# A minibinder against a DUF4347 domain-containing protein

Target, a DUF4347 domain-containing protein from Actinoplanes tereljensis: MPVTDHPPLNVASPDCAKAFYAGLHPRCVRLHHAAGLADLRRVLARHRAAGLITLDLIGHSTRHHHLLRLGATPIDMLNPVVARFFRTLTLPPTIAAVRLLGCETAVSDAGRRTLRLLAHALRIPVYGTLAPLLKSHSNADGFDPAFRHLLVEAAALPTGAGRW

Starting binder and first template: GEDDMRLAQRIYDVVKRLLRAEPSEQRAIIAELERLLKEFARRGRSGPGAAEVREILENTLEFIAESPRMRRIFALQGVDIEEFLRSIERS

Co-folded model of the target and the binder:
């Protein structure tokens, strides 16, 4: 099974929760909220799964660099506080990949670097997006695998080739 | 230590400021960034925490070197980006 086909653990920024719910099937049961990195750590500490999953971080992207935000906190690995958090984070072994599900999280120089540095820090595949994400890209469980072509793995991104 | 992280955070804030700055402000911000990066590089030479300092420094310099926007800013201001990077690496 491709890594991107594992069911998601959905962790959404609170400021997009209503839009996210409107796009999900009513039976989605794997949705949590994180207003920042401390909340993300808390969700991960309580996580239990029998099989492999993806960790799907869902949020709006920042205006100028299209970095995924959890609450007011951009996931920017150039920020040393953010970088230290992920370097010291112990992911549950059932998490096979992390996906940064904001609009165009793999497009800017900062975004592409963040994806690469996250993959290095977490030692698992990390994915971003090349396009805006729409409600139709989700199913009852979260991001629909039929649209995995909108995702790009950090390892596949050219170094220094960001458009921004 | 925590002083190193405070300097790293200041460097990050200056990088963000440079990316948003008007051209008339850019030369002064580049000079400030150079001073801070040289100080940070010196802290990465030895002692506890030096490995983290070097990692942060390398990530920051690599971003500056690879960013088309940064290259355009340095070119507009007449600052040799390669000499800027070499100068910091010599510190």
């Amino acid at each position: 099974m491709p890594v991107t086909d594992h069911p998601p653990l959905n962790v959404a920024s609170p400021d997009c929760a209503k839009a996210f719910y409107a796009g999900l099937h009513p039976r989605c049961v794997r949705l949590h909220h994180a207003a920042g990195l401390a909340d993300l750590r808390r969700v991960l500490a309580r996580h239990r799964a029998a099989g492999l999953i993806t960790l799907d971080l869902i949020g709006h992207s920042t205006r100028h660099h299209h970095l995924l935000r959890l609450g007011a906190t951009p996931i920017d690995m150039l920020n040393p506080v953010v970088a230290r958090f992920f370097r010291t984070l112990t992911l549950p072994p059932t998490i096979a990949a992390v996906r940064l599900l904001g609009c165009e999280t793999a497009v800017s120089d900062a975004g592409r670097r963040t994806l690469r540095l996250l993959a290095h820090a977490l030692r698992i595949p990390v994915y971003g997006t090349l396009a805006p994400l729409l409600k139709s890209h989700s199913n009852a469980d979260g991001f629909d695998p039929a649209f995995r072509h909108l995702l790009v793995e950090a390892a596949a991104l050219p170094t220094g080739a960001g458009r921004w | 230590g925590e002083d190193d992280m405070r300097l790293a955070q200041r460097i990050y804030d200056v990088v963000k400021r440079l990316l948003r700055a008007e051209p008339s402000e850019q030369r002064a911000i580049i000079a400030e960034l150079e001073r801070l990066l040289k100080e940070f590089a010196r802290r990465g030479r030895s002692g506890p925490g030096a490995a983290e300092v070097r990692e942060i420094l390398e990530n920051t310099l690599e971003f500056i070197a690879e960013s088309p926007r940064m290259r355009r800013i340095f070119a507009l201001q007449g600052v040799d980006i390669e000499e800027f990077l070499r100068s910091i690496e010599r510190s």

Every structure and binding effect here is computed, not measured.

## Helices 1 and 3 beside the target's loops

Round 1. Introduce F63D in helix 3 and predicted binding falls steeply. The binder's Phe63 rests against target Leu78 and Arg113, whereas the aspartate variant cannot be placed reliably. An acid might seem to suit the arginine, but covering the leucine with a ring probably matters more. The template stays.

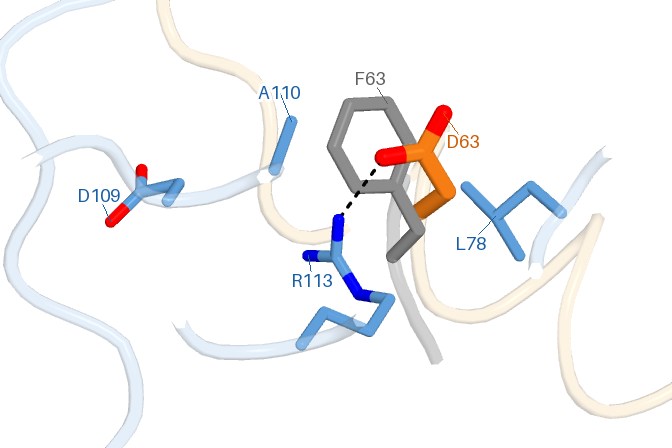
F63D near target Leu78, Asp109, Ala110 and Arg113, with the old side chain gray, the new one orange and target residues blue. In every panel, a dashed line is a polar contact in that particular model; the text counts only contacts that most of the models share.

Round 2. L19E in helix 1 versus the template: the predicted advantage goes to the variant. Leucine has no lasting partner, while glutamate hydrogen-bonds to target His65, plausibly adding a polar anchor. Binder Lys16 also gains a salt bridge to target Asp76, and binder Asn59 leaves target Leu117 to hydrogen-bond with the backbone of target Met77. L19E enters the template.

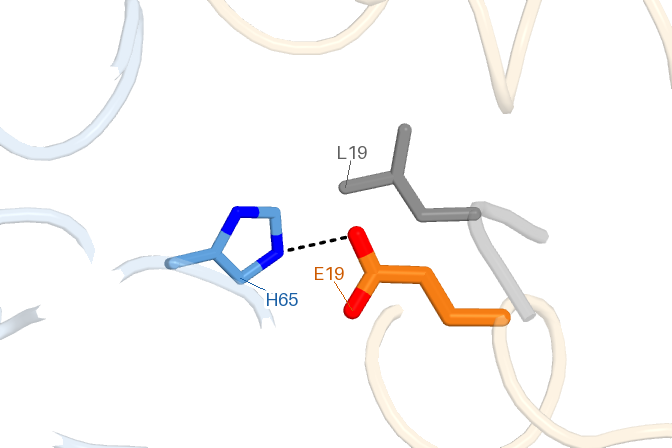
L19E beside target His65.

Round 3. The effect of K16E on modelled target engagement is a large reduction. Lys16, on the binder's helix 1, pairs with target Asp76, and after the mutation no dependable binding arrangement emerges. Reversing the charge likely turns attraction into repulsion. Lysine stays.

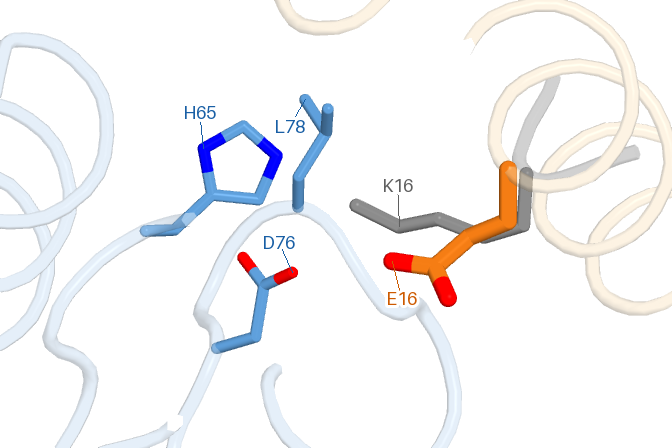
K16E with target His65, Asp76 and Leu78.

## The target's arginines and the surrounding surface

Round 4. In the E66K variant, the predicted interaction is weakened. Glu66 on the binder's helix 3 forms a salt bridge with target Arg113; lysine instead touches target Ala161 and hydrogen-bonds to its backbone. Binder Ile56 loses target Pro80, and binder Asn59 loses its bond to target Met77. A positive charge near Arg113 may unsettle the helix's fit. The mutation is dropped.

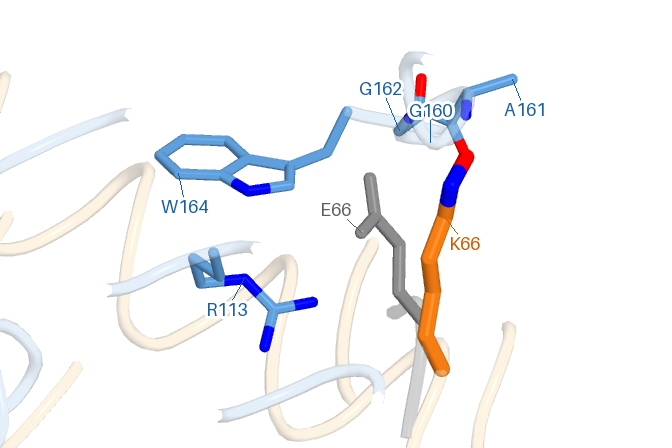
E66K with target Arg113, Gly160, Ala161, Gly162 and Trp164.

Round 5. With E55Y in helix 3, the modelled interaction benefits. Glutamate's salt bridge to target Arg87 gives way to tyrosine packing against the same residue. Binder Glu52 also loses its bridge to that arginine, and binder Asn59 returns from target Met77 to Leu117. Aromatic rings can lie favorably along arginine, which may outweigh exposed charge pairs here. E55Y is carried forward.

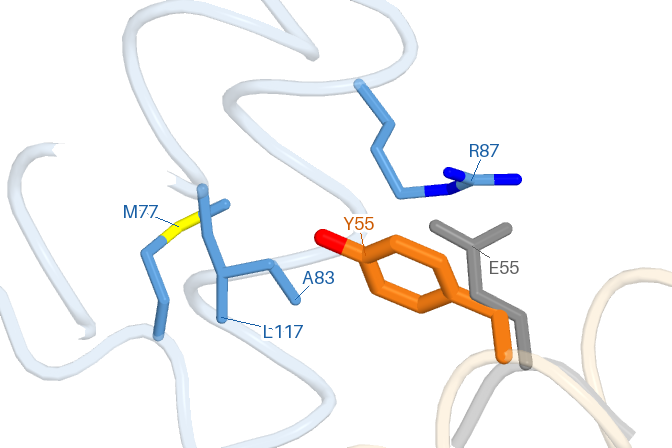
E55Y with target Met77, Ala83, Arg87 and Leu117.

Round 6. In the E89T variant, the binder's predicted hold is essentially unchanged. Both side chains at this helix 5 position lean on target Trp164, suggesting that the contact needs no charge. The template keeps glutamate.

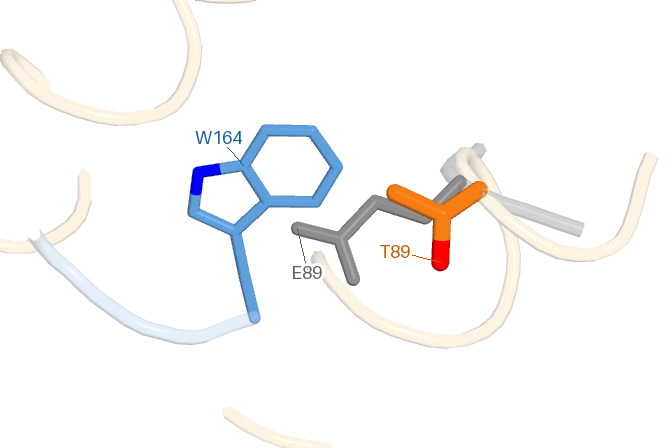
E89T beside target Trp164.

Round 7. Introduce K16R with E52D and the result is a decline in predicted binding. On helix 1, arginine preserves the salt bridge to target Asp76. On helix 3, the shorter acid switches from target Arg84 to Arg87. Both charges are conserved, so reach or geometry probably matters, though neither mutation can be blamed alone. Neither is kept.

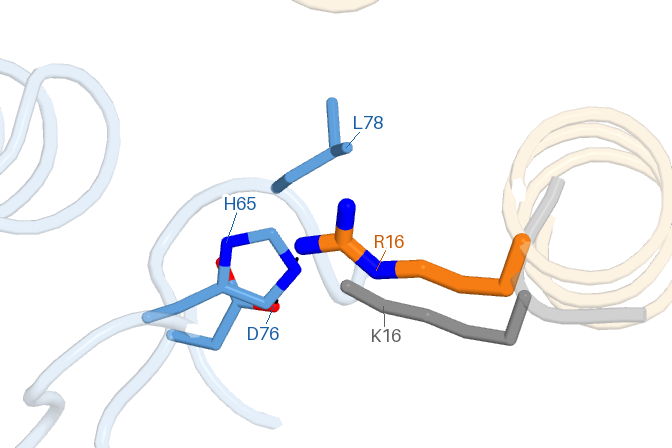
K16R with target His65, Asp76 and Leu78.

Round 8. N59Y versus the template: the template leads by a wide predicted margin. The asparagine in helix 3 touches target Leu117, and tyrosine extends to target Leu78 and Ala83 as well. Added contact does not itself explain the loss, but the ring may be too bulky to let the helix settle. Asparagine stays.

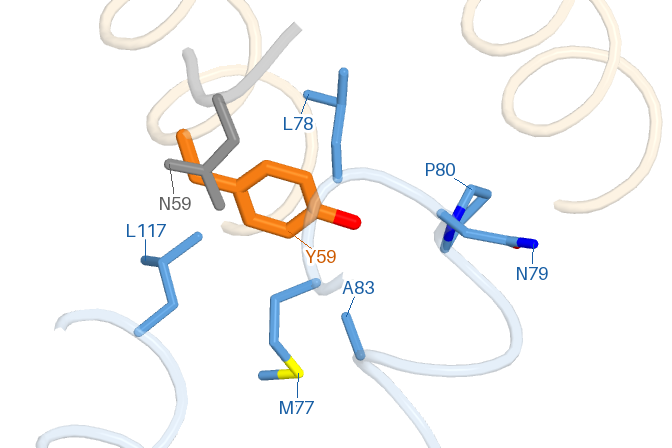
N59Y among target Met77, Leu78, Ala83 and Leu117.

## Around target Trp164

Round 9. With E58V and R69M together, computed engagement is comparable to the template's. In helix 3, valine reaches target Trp164 where glutamate had no regular partner; in helix 4, neither arginine nor methionine keeps a target contact. Binder Asn59 trades target Leu117 for hydrogen bonds to the target's Met77 backbone and Arg113, with no evident net benefit. The pair is set aside.

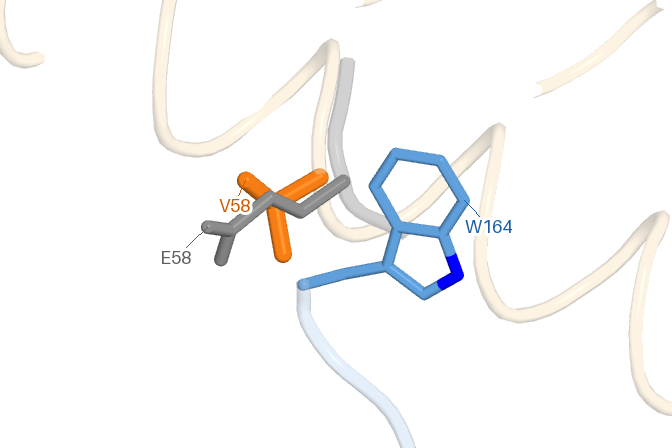
E58V beside target Trp164.

Round 10. In the L61F variant, the predicted interaction is preserved. Neither side chain at this helix 3 position engages the target consistently, which may explain the tolerance. Binder Asn59 shifts as in round 9, and binder Met5 loses target Val81. The template is unchanged.

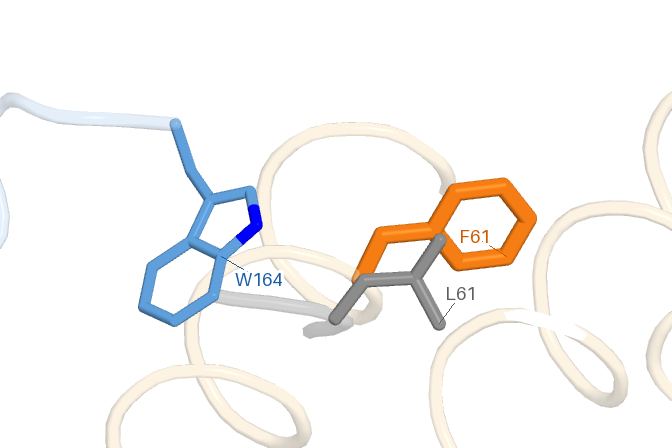
L61F with target Trp164.

Round 11. The modelled interaction between the target and the E89P variant is largely unaffected. Proline gives up glutamate's contact with target Trp164. Together with E89T, this suggests that the helix 5 contact contributes little. Glutamate remains.

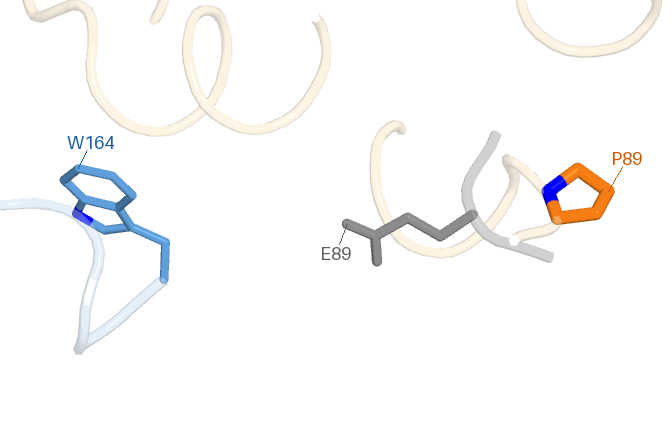
E89P with target Trp164.

Round 12. In the E62Y variant, the binder's predicted hold is weaker. Glu62 on its helix 3 makes a salt bridge and a backbone hydrogen bond with target Arg113 and touches target Trp164. Tyrosine spreads over target Arg113, Ala161, Gly162 and Trp164 and bonds to the Ala161 backbone, while binder Glu66 also loses its bridge to Arg113. Broader packing apparently fails to replace the charge pairing. The mutation is dropped.

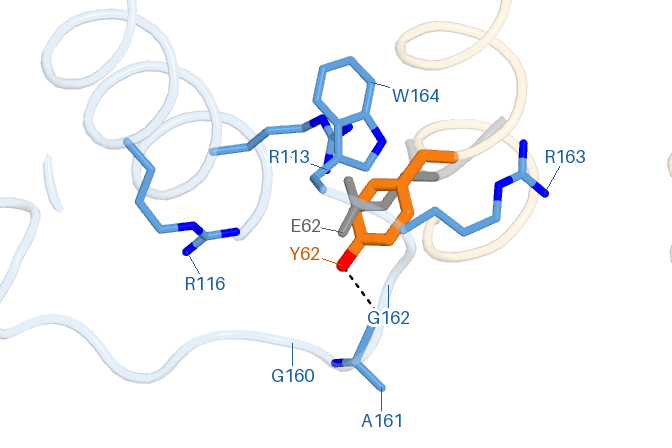
E62Y with target Arg113, Arg116, Ala161, Gly162 and Trp164.

## The start of helix 1, helix 3 and the adjoining loop

Round 13. Introduce E2A and there is no real shift in predicted binding. Glu2, at the start of the binder's helix 1, only grazes target Arg84, so alanine presumably loses little by dropping that contact. The template stays.

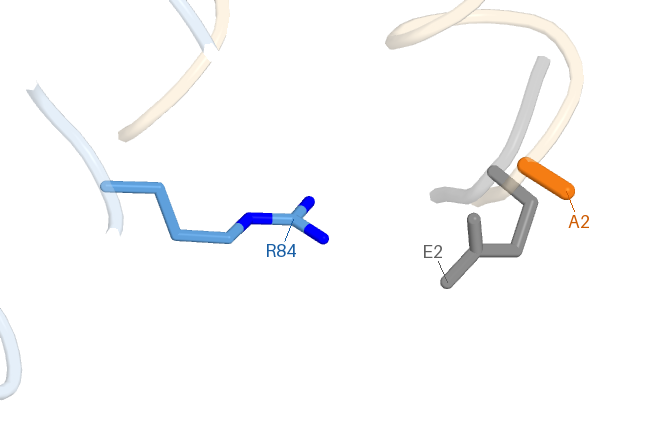
E2A near target Arg84.

Round 14. F63Y plus S67L versus the template: the predicted advantage lies with the variant. Binder Phe63 now contacts only target Leu78, whereas tyrosine lies against both Leu78 and Arg113. In the loop after helix 3, leucine replaces an unengaged serine and rests on target Asp109 and Ala110.

Binder Asn59 again exchanges target Leu117 for hydrogen bonds to the target's Met77 backbone and Arg113. Binder Met5 loses target Val81, and binder Glu66 loses its salt bridge to target Arg113. The wider packing surface plausibly explains the gain, but the mutations' shares cannot be separated. Both enter the template.

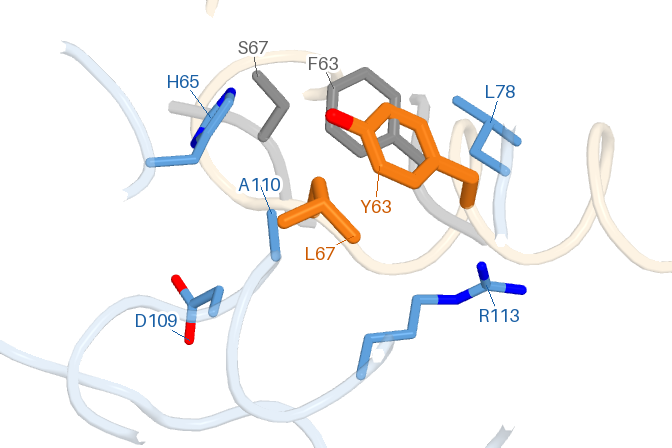
F63Y and S67L with target His65, Leu78, Asp109, Ala110 and Arg113.

Round 15. The joint effect of Y55F and E66Y, both in helix 3, is sharply reduced engagement in the model. Phe55 keeps target Arg87 and adds target Met77 and His120. Binder Glu66 only brushes target Arg113 and Arg116, while its replacement lies on Arg113 and bonds to the backbone of target Gly160. Binder Asn59 and Glu62 gain packing on target Leu117 and Arg113, respectively.

On the binder's helix 1, however, Gln9 loses target Val81, Tyr12 stops packing against target Asp76, and Lys16 loses its salt bridge. Gains along one helix may come at the other's expense, though which mutation is responsible is unresolved. Both are discarded.

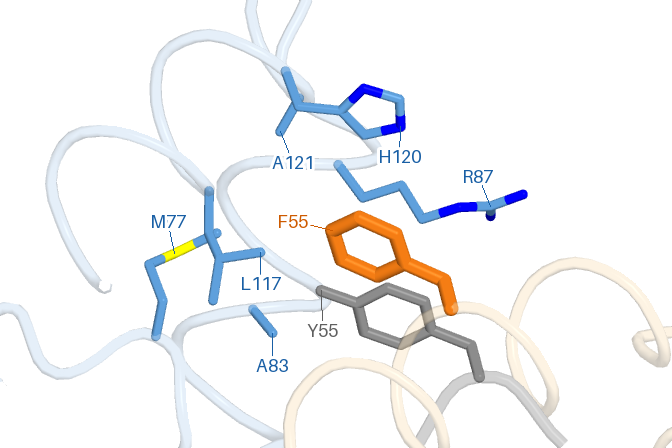
Y55F with target Met77, Arg87, Leu117 and His120.

Round 16. In the E2D variant, the computed interaction is maintained. Neither acid holds on to the target, consistent with the tolerance for alanine at this end of helix 1. Glutamate stays.

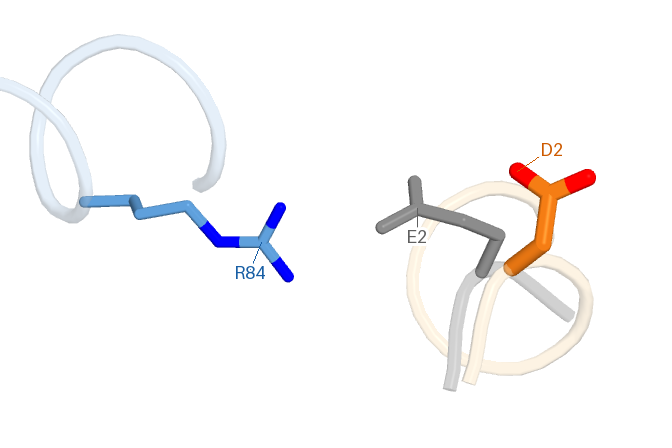
E2D near target Arg84.

Round 17. When N59Y is tried on the current template, the predicted interaction suffers badly. Binder Asn59 now hydrogen-bonds to the target's Met77 backbone and Arg113, and the tyrosine variant finds no convincing placement. As in round 8, the site seems to suit a compact polar residue better than a large ring. Asparagine is retained.

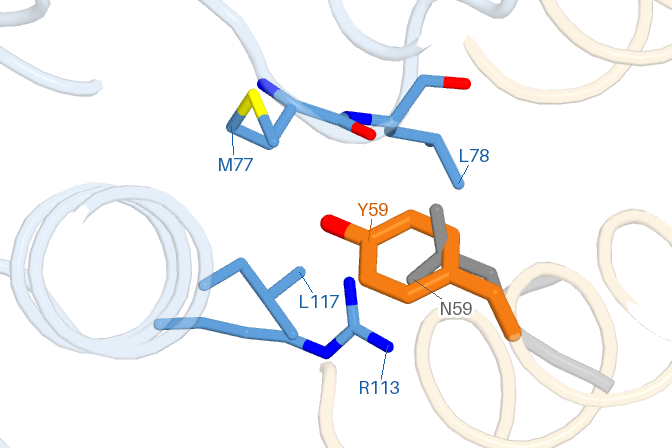
N59Y laid onto the earlier design's pose, with target Met77, Leu78, Arg113 and Leu117.

Round 18. In the M5V variant, the binder's expected hold is far weaker. Met5 on its helix 1 lies across target Pro80 and Arg84; with valine, the binder's position becomes uncertain. The short, branched side chain probably cannot span that surface, and it is also less favorable in a helix. Methionine stays.

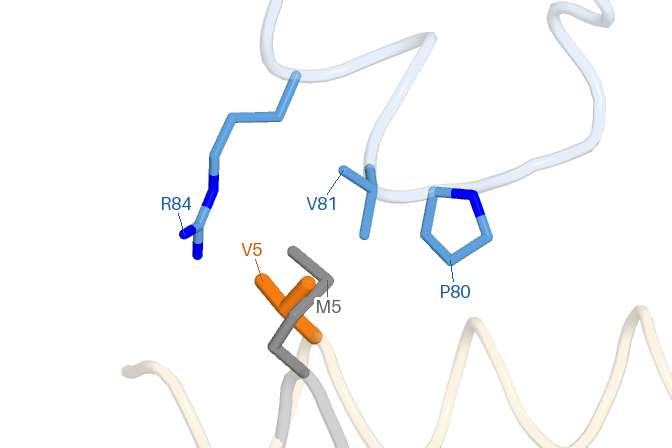
M5V laid onto the earlier design's pose, with target Pro80, Val81 and Arg84.

## The whole interface

The best design is the round 14 template, carrying L19E, E55Y, F63Y and S67L. It is predicted to bind far better than the start, with a confidently modelled interface.

Final sequence: GEDDMRLAQRIYDVVKRLERAEPSEQRAIIAELERLLKEFARRGRSGPGAAEVRYILENTLEYIAELPRMRRIFALQGVDIEEFLRSIERS

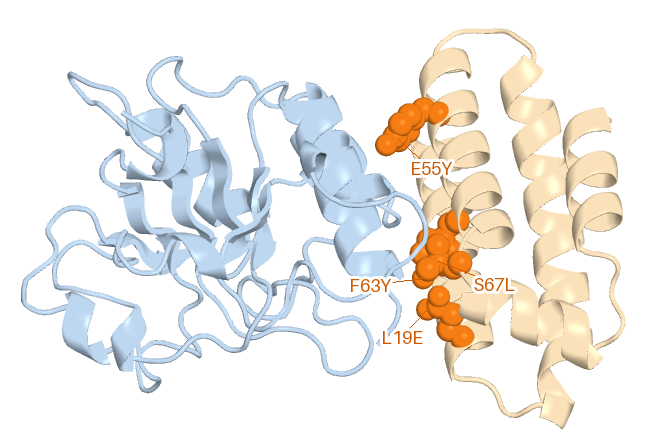
The final complex, with the target pale blue, the binder pale orange and side chains that differ from the start as orange spheres.

The predictions favor a binder whose helices 1 and 3 both engage the target's stretch from Asp76 to Val81. On helix 1, a long, flexible Met5 and a small Ala8 cover target Pro80, Gln9 meets target Val81, and Tyr12 lies along the loop while bonding to target Asp76. Lysine at 16 suits that same aspartate, and glutamate at 19 suits target His65.

On helix 3, they favor glutamates at 52 and 62, facing target Arg84 and the Arg113 and Arg116 pair, respectively. Tyrosine at 55 fits target Arg87, isoleucine at 56 covers target Pro80, and a compact asparagine at 59 supplies hydrogen bonds. Tyrosine at 63 together with leucine at loop position 67 extends the packing from target Leu78 to Asp109 and Ala110.

The predictions disfavor reversing the charge at binder positions 16 or 66, aspartate at 63, valine at 5, tyrosine at 59 or 62, and the pairs K16R with E52D and Y55F with E66Y. The mutations tried at 2, 58, 61, 69 and 89 make little predicted difference, and extra contacts around target Gly160 to Trp164 come with no modelled gain.